# Side-chain changes in a minibinder against a crab C-type lectin

A methionine projects from a helix of the target, a C-type lectin from Eubrachyura, and meets the third and fourth helices of an 89-residue minibinder. Beside it lie a hydrophobic patch and an asparagine-bearing loop.

Target sequence: MRGIAALAVASVAVGLASGQTRACQNGFVEVGGECLAFLASYGTWDNQLQSCTMVGGSLAKVTGDLHNAVYQHIIDSELTDKCFWIGGSDRLVEGQWKWENDQTDIPLGGPHWDPCEPEPEGGSSENYLAICPSMYYYKDYPGSSLHYAICQIF

Starting binder: MELENYLGIKPTPKLKKIAEIELEIIPILDKEYNGEDLSDEEIKKVYEKIEILKKNYGVEDVLEAAQSLVILGYNVYVPQVIMALYLAQ

Structure prediction before any mutation:
């Protein structure tokens, strides 16, 4: 055991002995194997990141198969009149899109980005990702835009 | 109740009871957040409800209920203020 770190790992392993699917805390729903919350208020990207952090998560990493599951959930839950901030931004390095929760890269182009828009500019004014009606592709917006948000417990 | 019906998710009976207590004081907390003066009755009510929470419920449940209210659109500072009051000596 290399000090406290080894003990902490052992404690986590014991705490997860149930092996159950993640029971989402109240207010979160299971979507595509993840725990997501769809906030009922709208705000700026920074306000919504703060809200997601306050409830124990971050803005959602809506990628891969989760993107389709989120789209279907929005349809099934009749949330189709709303735009949702998600956790993508290029605020740190213009043109380099990353997920806020883990700083992994967001590839440009299909299938997630809106095929009817130019490539995201990555300029000083539209540095944040949302998904909006009707198809819920990624699209960049100014951080001052007011949208709802999807939070995720990672 | 709106908490019960949001996205089809139903809180446990315990979380529902906690959220109901927190909802009673949120309008008062919002007044103070917005810079308004509080009456002695309003201050007394806040502390009485916090004492009920401290007596009957653990910190994790009180926090989870307050976080659920943020998801439902209540002020983002609500969990911080409730927890500051809950943990106060």
């Amino acid at each position: 055991m290399r000090g406290i770190a080894a003990l902490a790992v052992a404690s986590v392993a014991v705490g997860l002995a149930s092996g159950q699917t993640r029971a989402c805390q109240n207010g979160f729903v299971e979507v595509g194997g993840e725990c997501l919350a769809f906030l009922a208020s709208y705000g700026t990207w920074d306000n919504q990141l703060q809200s997601c952090t306050m409830v124990g998560g971050s803005l959602a990493k809506v990628t891969g198969d989760l993107h389709n599951a989120v789209y279907q959930h929005i349809i099934d839950s009749e949330l189709t009149d709303k735009c949702f901030w998600i956790g993508g931004s290029d605020r740190l390095v213009e043109g380099q899109w990353k997920w806020e929760n883990d700083q992994t890269d967001i590839p440009l182009g299909g299938p997630h980005w809106d095929p009817c828009e130019p490539e995201p500019e990555g300029g000083s004014s539209e540095n944040y990702l949302a998904i909006c009606p009707s198809m819920y592709y990624y699209k960049d917006y100014p951080g001052s835009s007011l949208h709802y948000a999807i939070c995720q417990i990672f | 109740m709106e908490l019960e019906n949001y996205l089809g998710i139903k809180p446990t009976p315990k979380l529902k009871k906690i959220a109901e207590i927190e909802l009673e004081i949120i309008p008062i907390l919002d007044k103070e957040y917005n810079g308004e003066d509080l009456s002695d009755e309003e201050i007394k009510k806040v502390y009485e409800k916090i004492e009920i929470l401290k007596k009957n419920y653990g910190v994790e449940d009180v926090l989870e209920a307050a976080q659920s209210l943020v998801i439902l659109g209540y002020n983002v500072y609500v969990p911080q203020v409730i927890m500051a009051l809950y943990l106060a000596q």

All structures are computed, and each effect comes from comparing predicted interfaces, not from measurement. Every variant mutates the binder that is currently the running best, initially the starting design, and its mutations are carried forward only where stated.

## 1. Ser68→Leu

Binder Ser68, in helix 3, hydrogen-bonds to the side chain and backbone of target Asn26. If it becomes leucine, the complex is predicted to form about as readily. Leu68 only grazes target Asn26 and Gly27, which suggests that the serine's hydrogen bonds bring little net benefit.

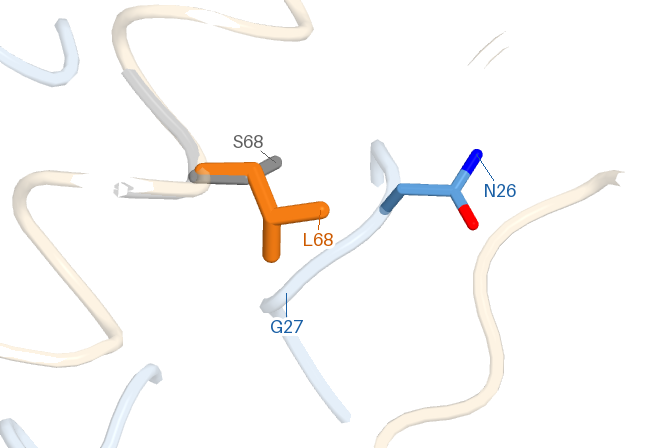
Ser68→Leu near target Asn26 and Gly27, with the old binder overlaid on the new pose, the old side chain gray, the new one orange and target residues blue. Here and below, any dashes link polar atoms that lie close in one sampled model; the discussion ignores those that don't recur across predictions.

## 2. Ile71→Pro and Val76→Asn

Binder Ile71, in helix 3, rests against target Gly27, Phe28, Ala37, Leu39 and Val55 and shares a backbone hydrogen bond with Ala40. Binder Val76, in helix 4, contacts target Gln50, Ser51 and Met54. The predicted effect of proline and asparagine here is a far looser hold. No reliable pose emerges. Proline may distort the backbone and asparagine may bury a polar group, but their effects cannot be separated.

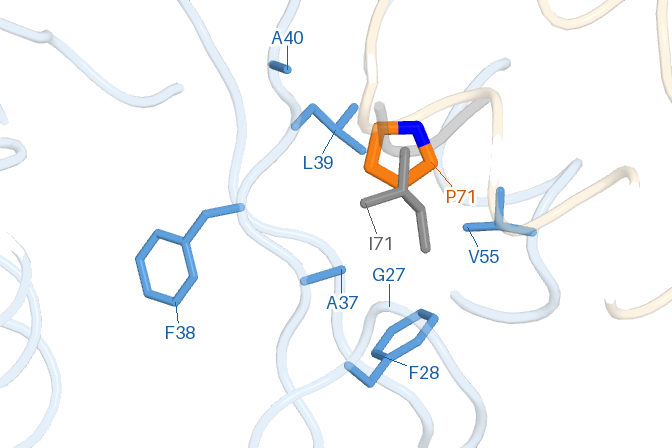
Ile71→Pro, overlaid on the earlier pose, among target Gly27, Phe28, Ala37, Leu39, Ala40 and Val55.

## 3. Gln67→Lys

Binder Gln67, in helix 3, hydrogen-bonds to the backbone of target Met54 and lies against Val55. The expectation is that lysine weakens binding. Lys67 keeps the Val55 contact but not the hydrogen bond, the pose shifts, and binder Glu64 loses its bond to the target Asn26 backbone. Glutamine's amide probably helps to position the helix.

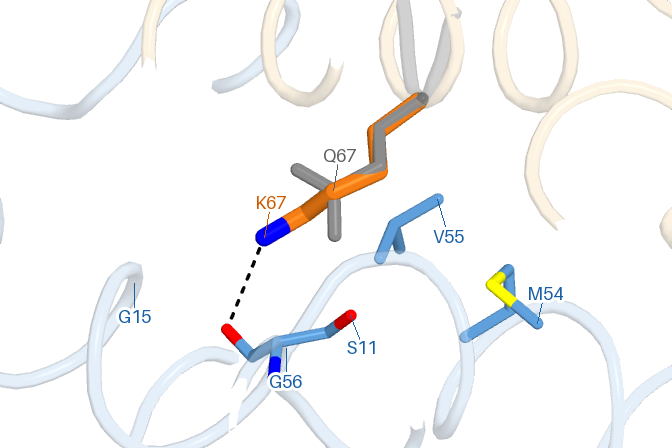
Gln67→Lys near target Met54, Val55 and Gly56, with the old binder overlaid on the new pose.

## 4. Val70→Asn

Binder Val70, in helix 3, sits against target Ser51 and Val55. If it becomes asparagine, the complex is predicted to form far less readily. The binder can no longer be placed with confidence. A likely reason is that an amide pressed against Val55 gives up water without finding adequate hydrogen-bond partners.

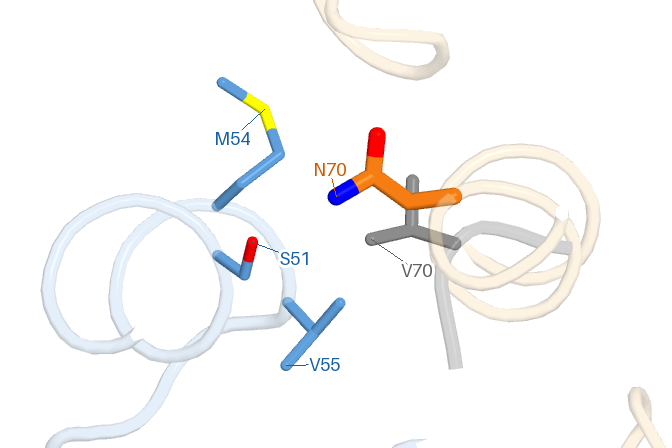
Val70→Asn, overlaid on the earlier pose, beside target Ser51, Met54 and Val55.

## 5. Ile71→Asn and Pro79→Tyr

Binder Ile71 covers the hydrophobic patch around target Phe28 and Leu39, while binder Pro79, in helix 4, touches target Met54. With asparagine and tyrosine in their places, the modelled hold is much looser. The pose is unresolved. A polar group on the patch is a plausible cause, although the bulky tyrosine may contribute.

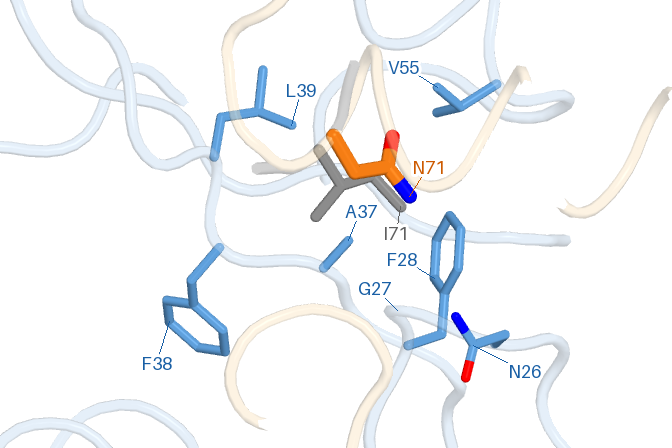
Ile71→Asn, overlaid on the earlier pose, facing target Phe28, Ala37, Leu39 and Val55.

## 6. Leu3→Ile

Binder Leu3, in the N-terminal loop, has no lasting contact with the target. Isoleucine is expected to leave binding essentially unchanged. Ile3 also stays clear of the target, as suits a conservative swap outside the interface. Binder Glu32 gains packing and a hydrogen bond at target Ala5, without evident benefit.

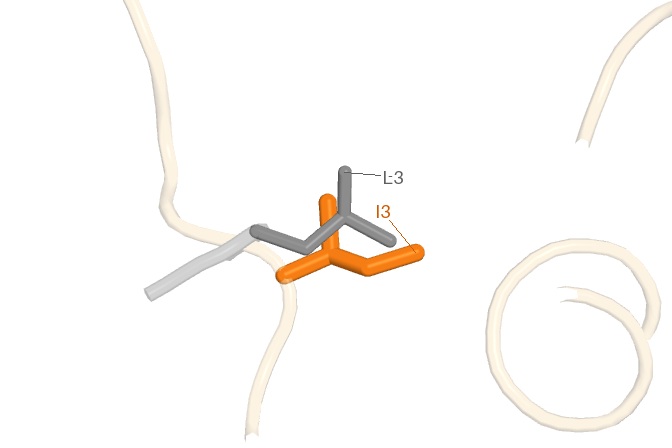
Leu3→Ile, with the old binder overlaid on the new pose and no target residue near enough to draw.

## 7. Leu15→Tyr and Val70→Arg

Binder Leu15, in helix 1, touches target Asn26, and binder Val70 meets target Ser51 and Val55. If both mutations are made, the complex is predicted to form far less readily. No dependable pose results. Arginine is probably too large and polar for the valine's place, in keeping with variant 4, but Tyr15 is not tested alone.

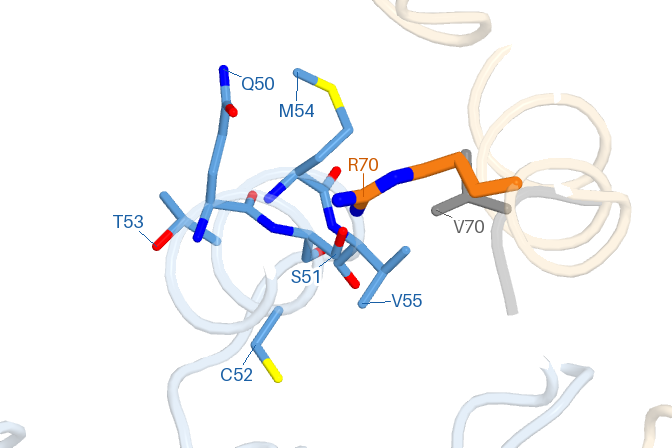
Val70→Arg, overlaid on the earlier pose, against target Gln50 through Val55.

## 8. Leu7→Gly

Binder Leu7, in the N-terminal loop, leans on target Phe38 and Leu79. Changing it to glycine leaves the computed hold neither tighter nor looser. The Gly7 backbone hydrogen-bonds to target His73, binder Tyr6 reaches target Leu79, and binder Glu32 bonds to the target Ile4 backbone. These gains may offset the missing leucine and the contacts lost by binder Ser68 and Val76.

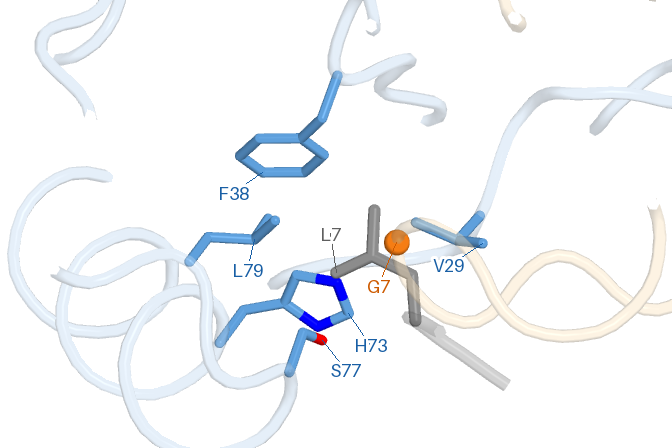
Leu7→Gly near target Val29, Phe38, His73 and Leu79.

## 9. Val81→Thr

Binder Val81, in helix 4, makes no persistent target contact. The prediction is that threonine strengthens binding, and this variant becomes the running best. Thr81, similar in shape but more polar, does not engage the target either, and binder Ile71 loses its contact with target Val55. The contacts do not explain the gain.

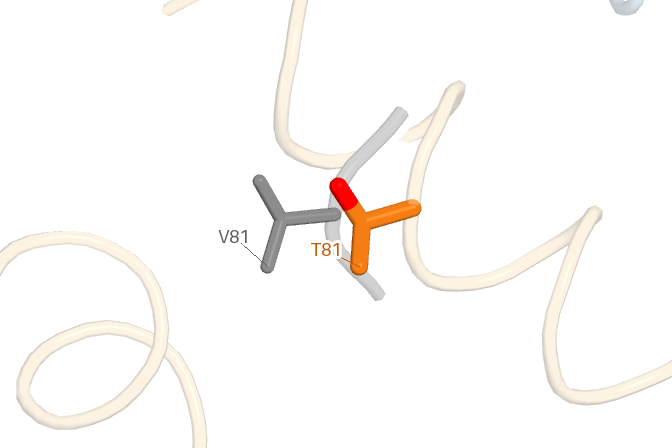
Val81→Thr, with no target residue close enough to be shown.

## 10. Lys10→Ala

Binder Lys10, in the N-terminal loop, only brushes target Asn26. If it becomes alanine, the complex is predicted to form less readily. Ala10 brushes Asn26 too, but binder Tyr6 loses its bond to the target Phe38 backbone, and binder Leu7 and Ile9 release target Leu79 and Gly27, respectively. Lysine may therefore support the loop's shape.

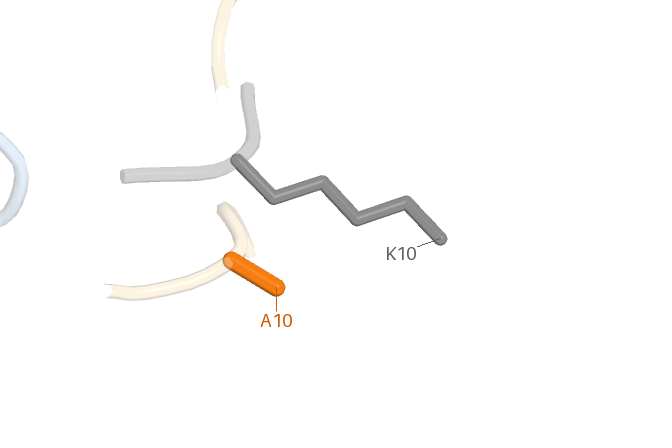
Lys10→Ala, with no target residue within drawing range.

## 11. Leu7→Pro and Pro79→Met

Binder Leu7 contacts target Phe38 and Leu79, and binder Pro79 contacts target Met54. The predicted effect of the paired change is a tighter hold, so both mutations join Thr81 in the running best.

The new side chains make only glancing contact, Pro7 with target Gly27 and Val29, and Met79 with target Met54. The pose shifts, however. Binder Gly8 forms a backbone-to-backbone hydrogen bond with target Gly27, while binder Glu64 and the Lys10 backbone bond to target Asn26. Binder Ile9 and Leu15 lose packing in this region. Trading that packing for hydrogen bonds may explain the gain, though neither mutation can be credited alone.

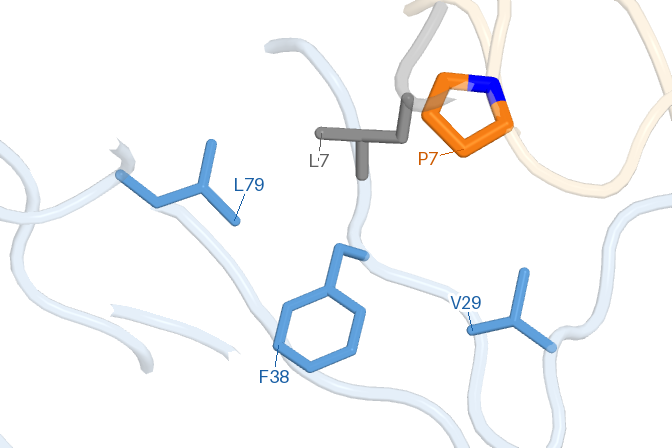
Leu7→Pro near target Val29, Phe38 and Leu79.

## 12. Gln67→Asp and Leu72→Ile

Binder Gln67 bonds to the target Met54 backbone and touches Val14 and Val55. Binder Leu72, also in helix 3, skims target Ala40. Together the mutations are expected to weaken binding greatly. Ile72 still skims Ala40, but Asp67 retains only Val55. Binder Glu64, Ile71 and Gly73 lose contacts, although binder Gln80 gains target Gln50. Aspartate cannot donate a hydrogen bond to a backbone carbonyl, which may account for part of the loss.

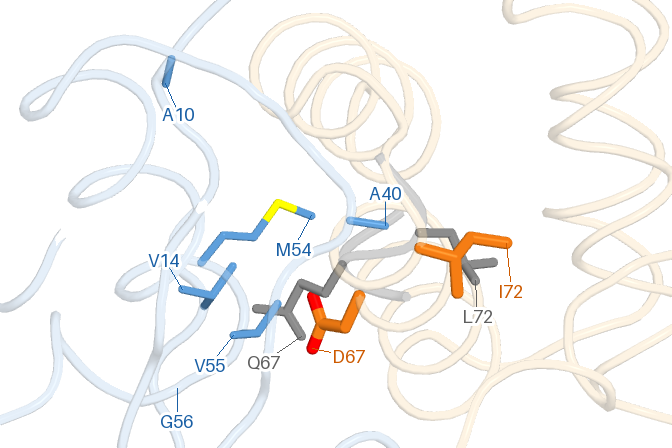
Gln67→Asp and Leu72→Ile with target Val14, Ala40, Met54 and Val55.

## 13. Ser68→Leu

In the running best, binder Ser68 hydrogen-bonds to the target Asn26 side chain but no longer to its backbone. If it now becomes leucine, the complex is predicted to form more readily, and the mutation is carried forward. Leu68 packs against Asn26, and binder Ile71 gains contact with target Phe28. The same mutation is neutral in variant 1, so the intervening shift in pose probably gives leucine a better fit.

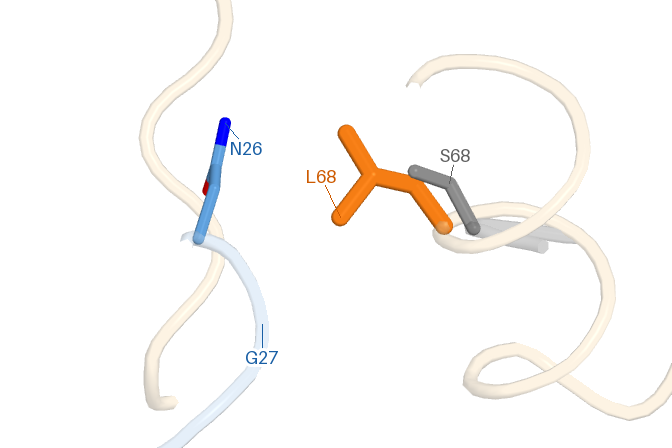
Ser68→Leu beside target Asn26 and Gly27.

## 14. Glu32→Leu

Binder Glu32, in helix 1, lies against target Ile4 and Ala5 and hydrogen-bonds to their backbone. With leucine there, the modelled hold is about the same. Leu32 makes no stable target contact, suggesting that the glutamate's interactions are dispensable.

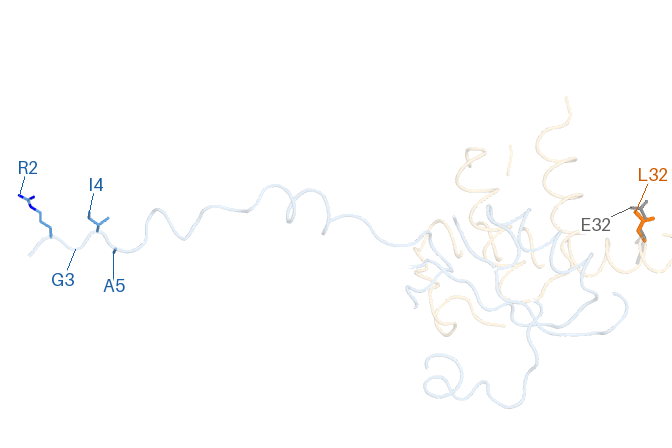
Glu32→Leu near target Arg2, Gly3, Ile4 and Ala5.

## 15. Glu32→Phe and Leu68→Thr

Binder Glu32 engages target Ile4 and Ala5, and binder Leu68 rests on target Asn26. The expectation is that phenylalanine and threonine together weaken binding. Phe32 contacts target Met1 and Ile4, Thr68 hydrogen-bonds to Asn26, and binder Ala84 reaches target Leu7. Since position 32 tolerates leucine, lost packing at 68 is the likelier cause, though phenylalanine may carry its own cost.

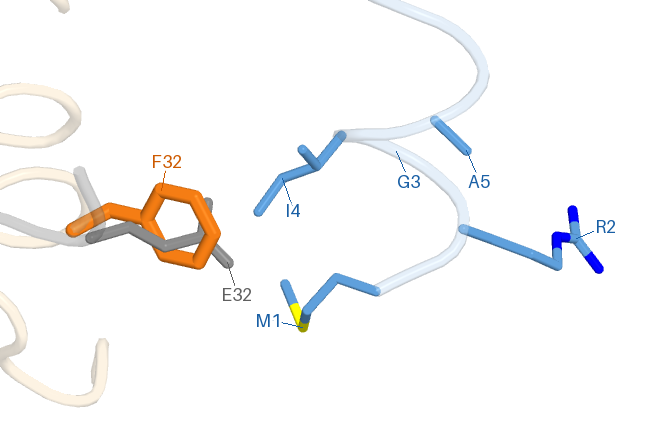
Glu32→Phe near target Met1 through Ala5.

## 16. Leu68→Ala

Binder Leu68, which covers target Asn26, is now mutated alone. If it becomes alanine, the complex is predicted to form far less readily. Ala68 has no steady partner, and new contacts from binder Ile9 and Asp37 to target Gly27 and Met1 do not compensate. A methyl group apparently offers neither leucine's reach nor the hydrogen bond of serine or threonine.

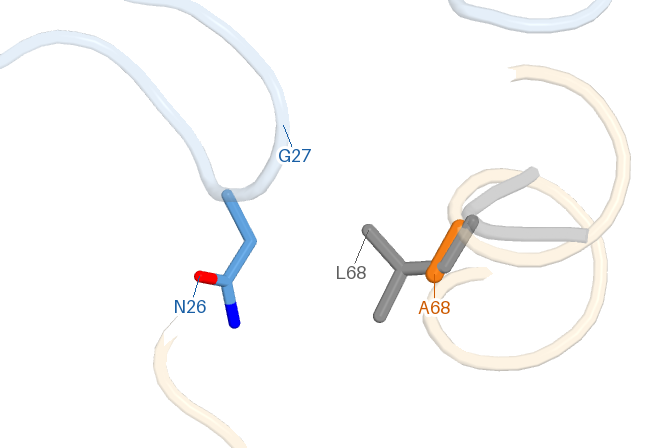
Leu68→Ala beside target Asn26 and Gly27.

## 17. Gly8→Met and Gln67→Phe

Binder Gly8 bonds to the backbone of target Gly27, while binder Gln67 bonds to that of target Met54 and touches Val55. The computed effect of enlarging both residues is a far looser hold. Both hydrogen bonds disappear. Met8 meets target Phe28 and Val29, and Phe67 spreads over target Phe28, Ala37, Leu39, Val55 and Cys151. The pose shifts, moving binder Val70 from target Ser51 and Val55 to Leu39. The added hydrophobic contact seems to come at the expense of helix 3's alignment.

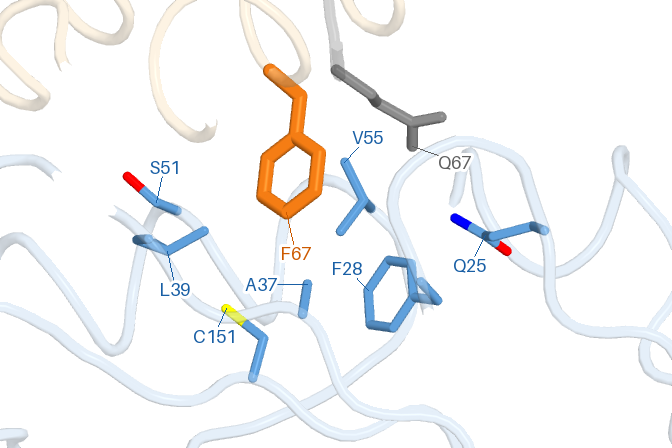
Gln67→Phe among target Phe28, Ala37, Leu39, Val55 and Cys151.

## 18. Glu64→Lys

Binder Glu64, in helix 3, hydrogen-bonds to target Asn26. Lysine is expected to leave binding about unchanged. Lys64 lies along Asn26 and bonds to its backbone, while binder Ile71 loses target Phe28. The neutral asparagine offers both donors and acceptors, which may be why either charge serves.

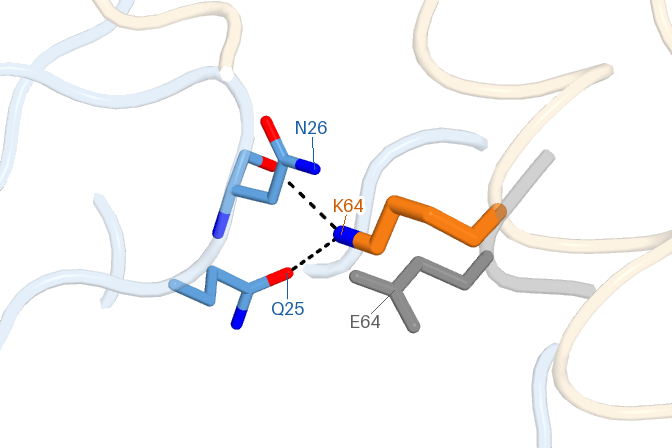
Glu64→Lys beside target Gln25 and Asn26.

## The final design and what the target favors

The best design overall is variant 13, which carries Leu7→Pro, Ser68→Leu, Pro79→Met and Val81→Thr. Its interface is modelled with confidence, and it is predicted to bind far better than the starting design.

Final binder: MELENYPGIKPTPKLKKIAEIELEIIPILDKEYNGEDLSDEEIKKVYEKIEILKKNYGVEDVLEAAQLLVILGYNVYVMQTIMALYLAQ

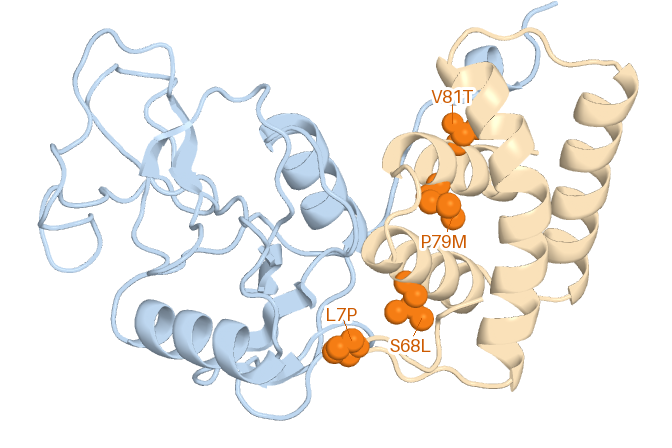
The whole final complex, with the target pale blue, the binder pale orange and side chains that differ from the start as orange spheres.

The predictions favor an interface carried by binder helix 3. Position 70 suits a compact nonpolar valine against target Ser51 and Val55, and position 71 a branched isoleucine on the patch around target Phe28 and Leu39. Position 67 favors glutamine, whose amide reaches the target Met54 backbone. In the final pose, position 68 favors leucine against target Asn26.

Around this core, binder Tyr6, Gly8 and Lys10 hydrogen-bond to target Phe38, Gly27 and Asn26, respectively, and binder Val76 rests on the target helix bearing Met54. The predictions also favor keeping binder Lys10, Thr81 and the Pro7 and Met79 pair, although these side chains touch the target little or not at all. Binder positions 3, 32 and 64 tolerate the single mutations tried.

The predictions argue against asparagine at 70, lysine at 67, and alanine at 10 or 68. Arginine at 70, proline or asparagine at 71, aspartate or phenylalanine at 67, and threonine at 68 also look best avoided, though each appears only alongside a second mutation.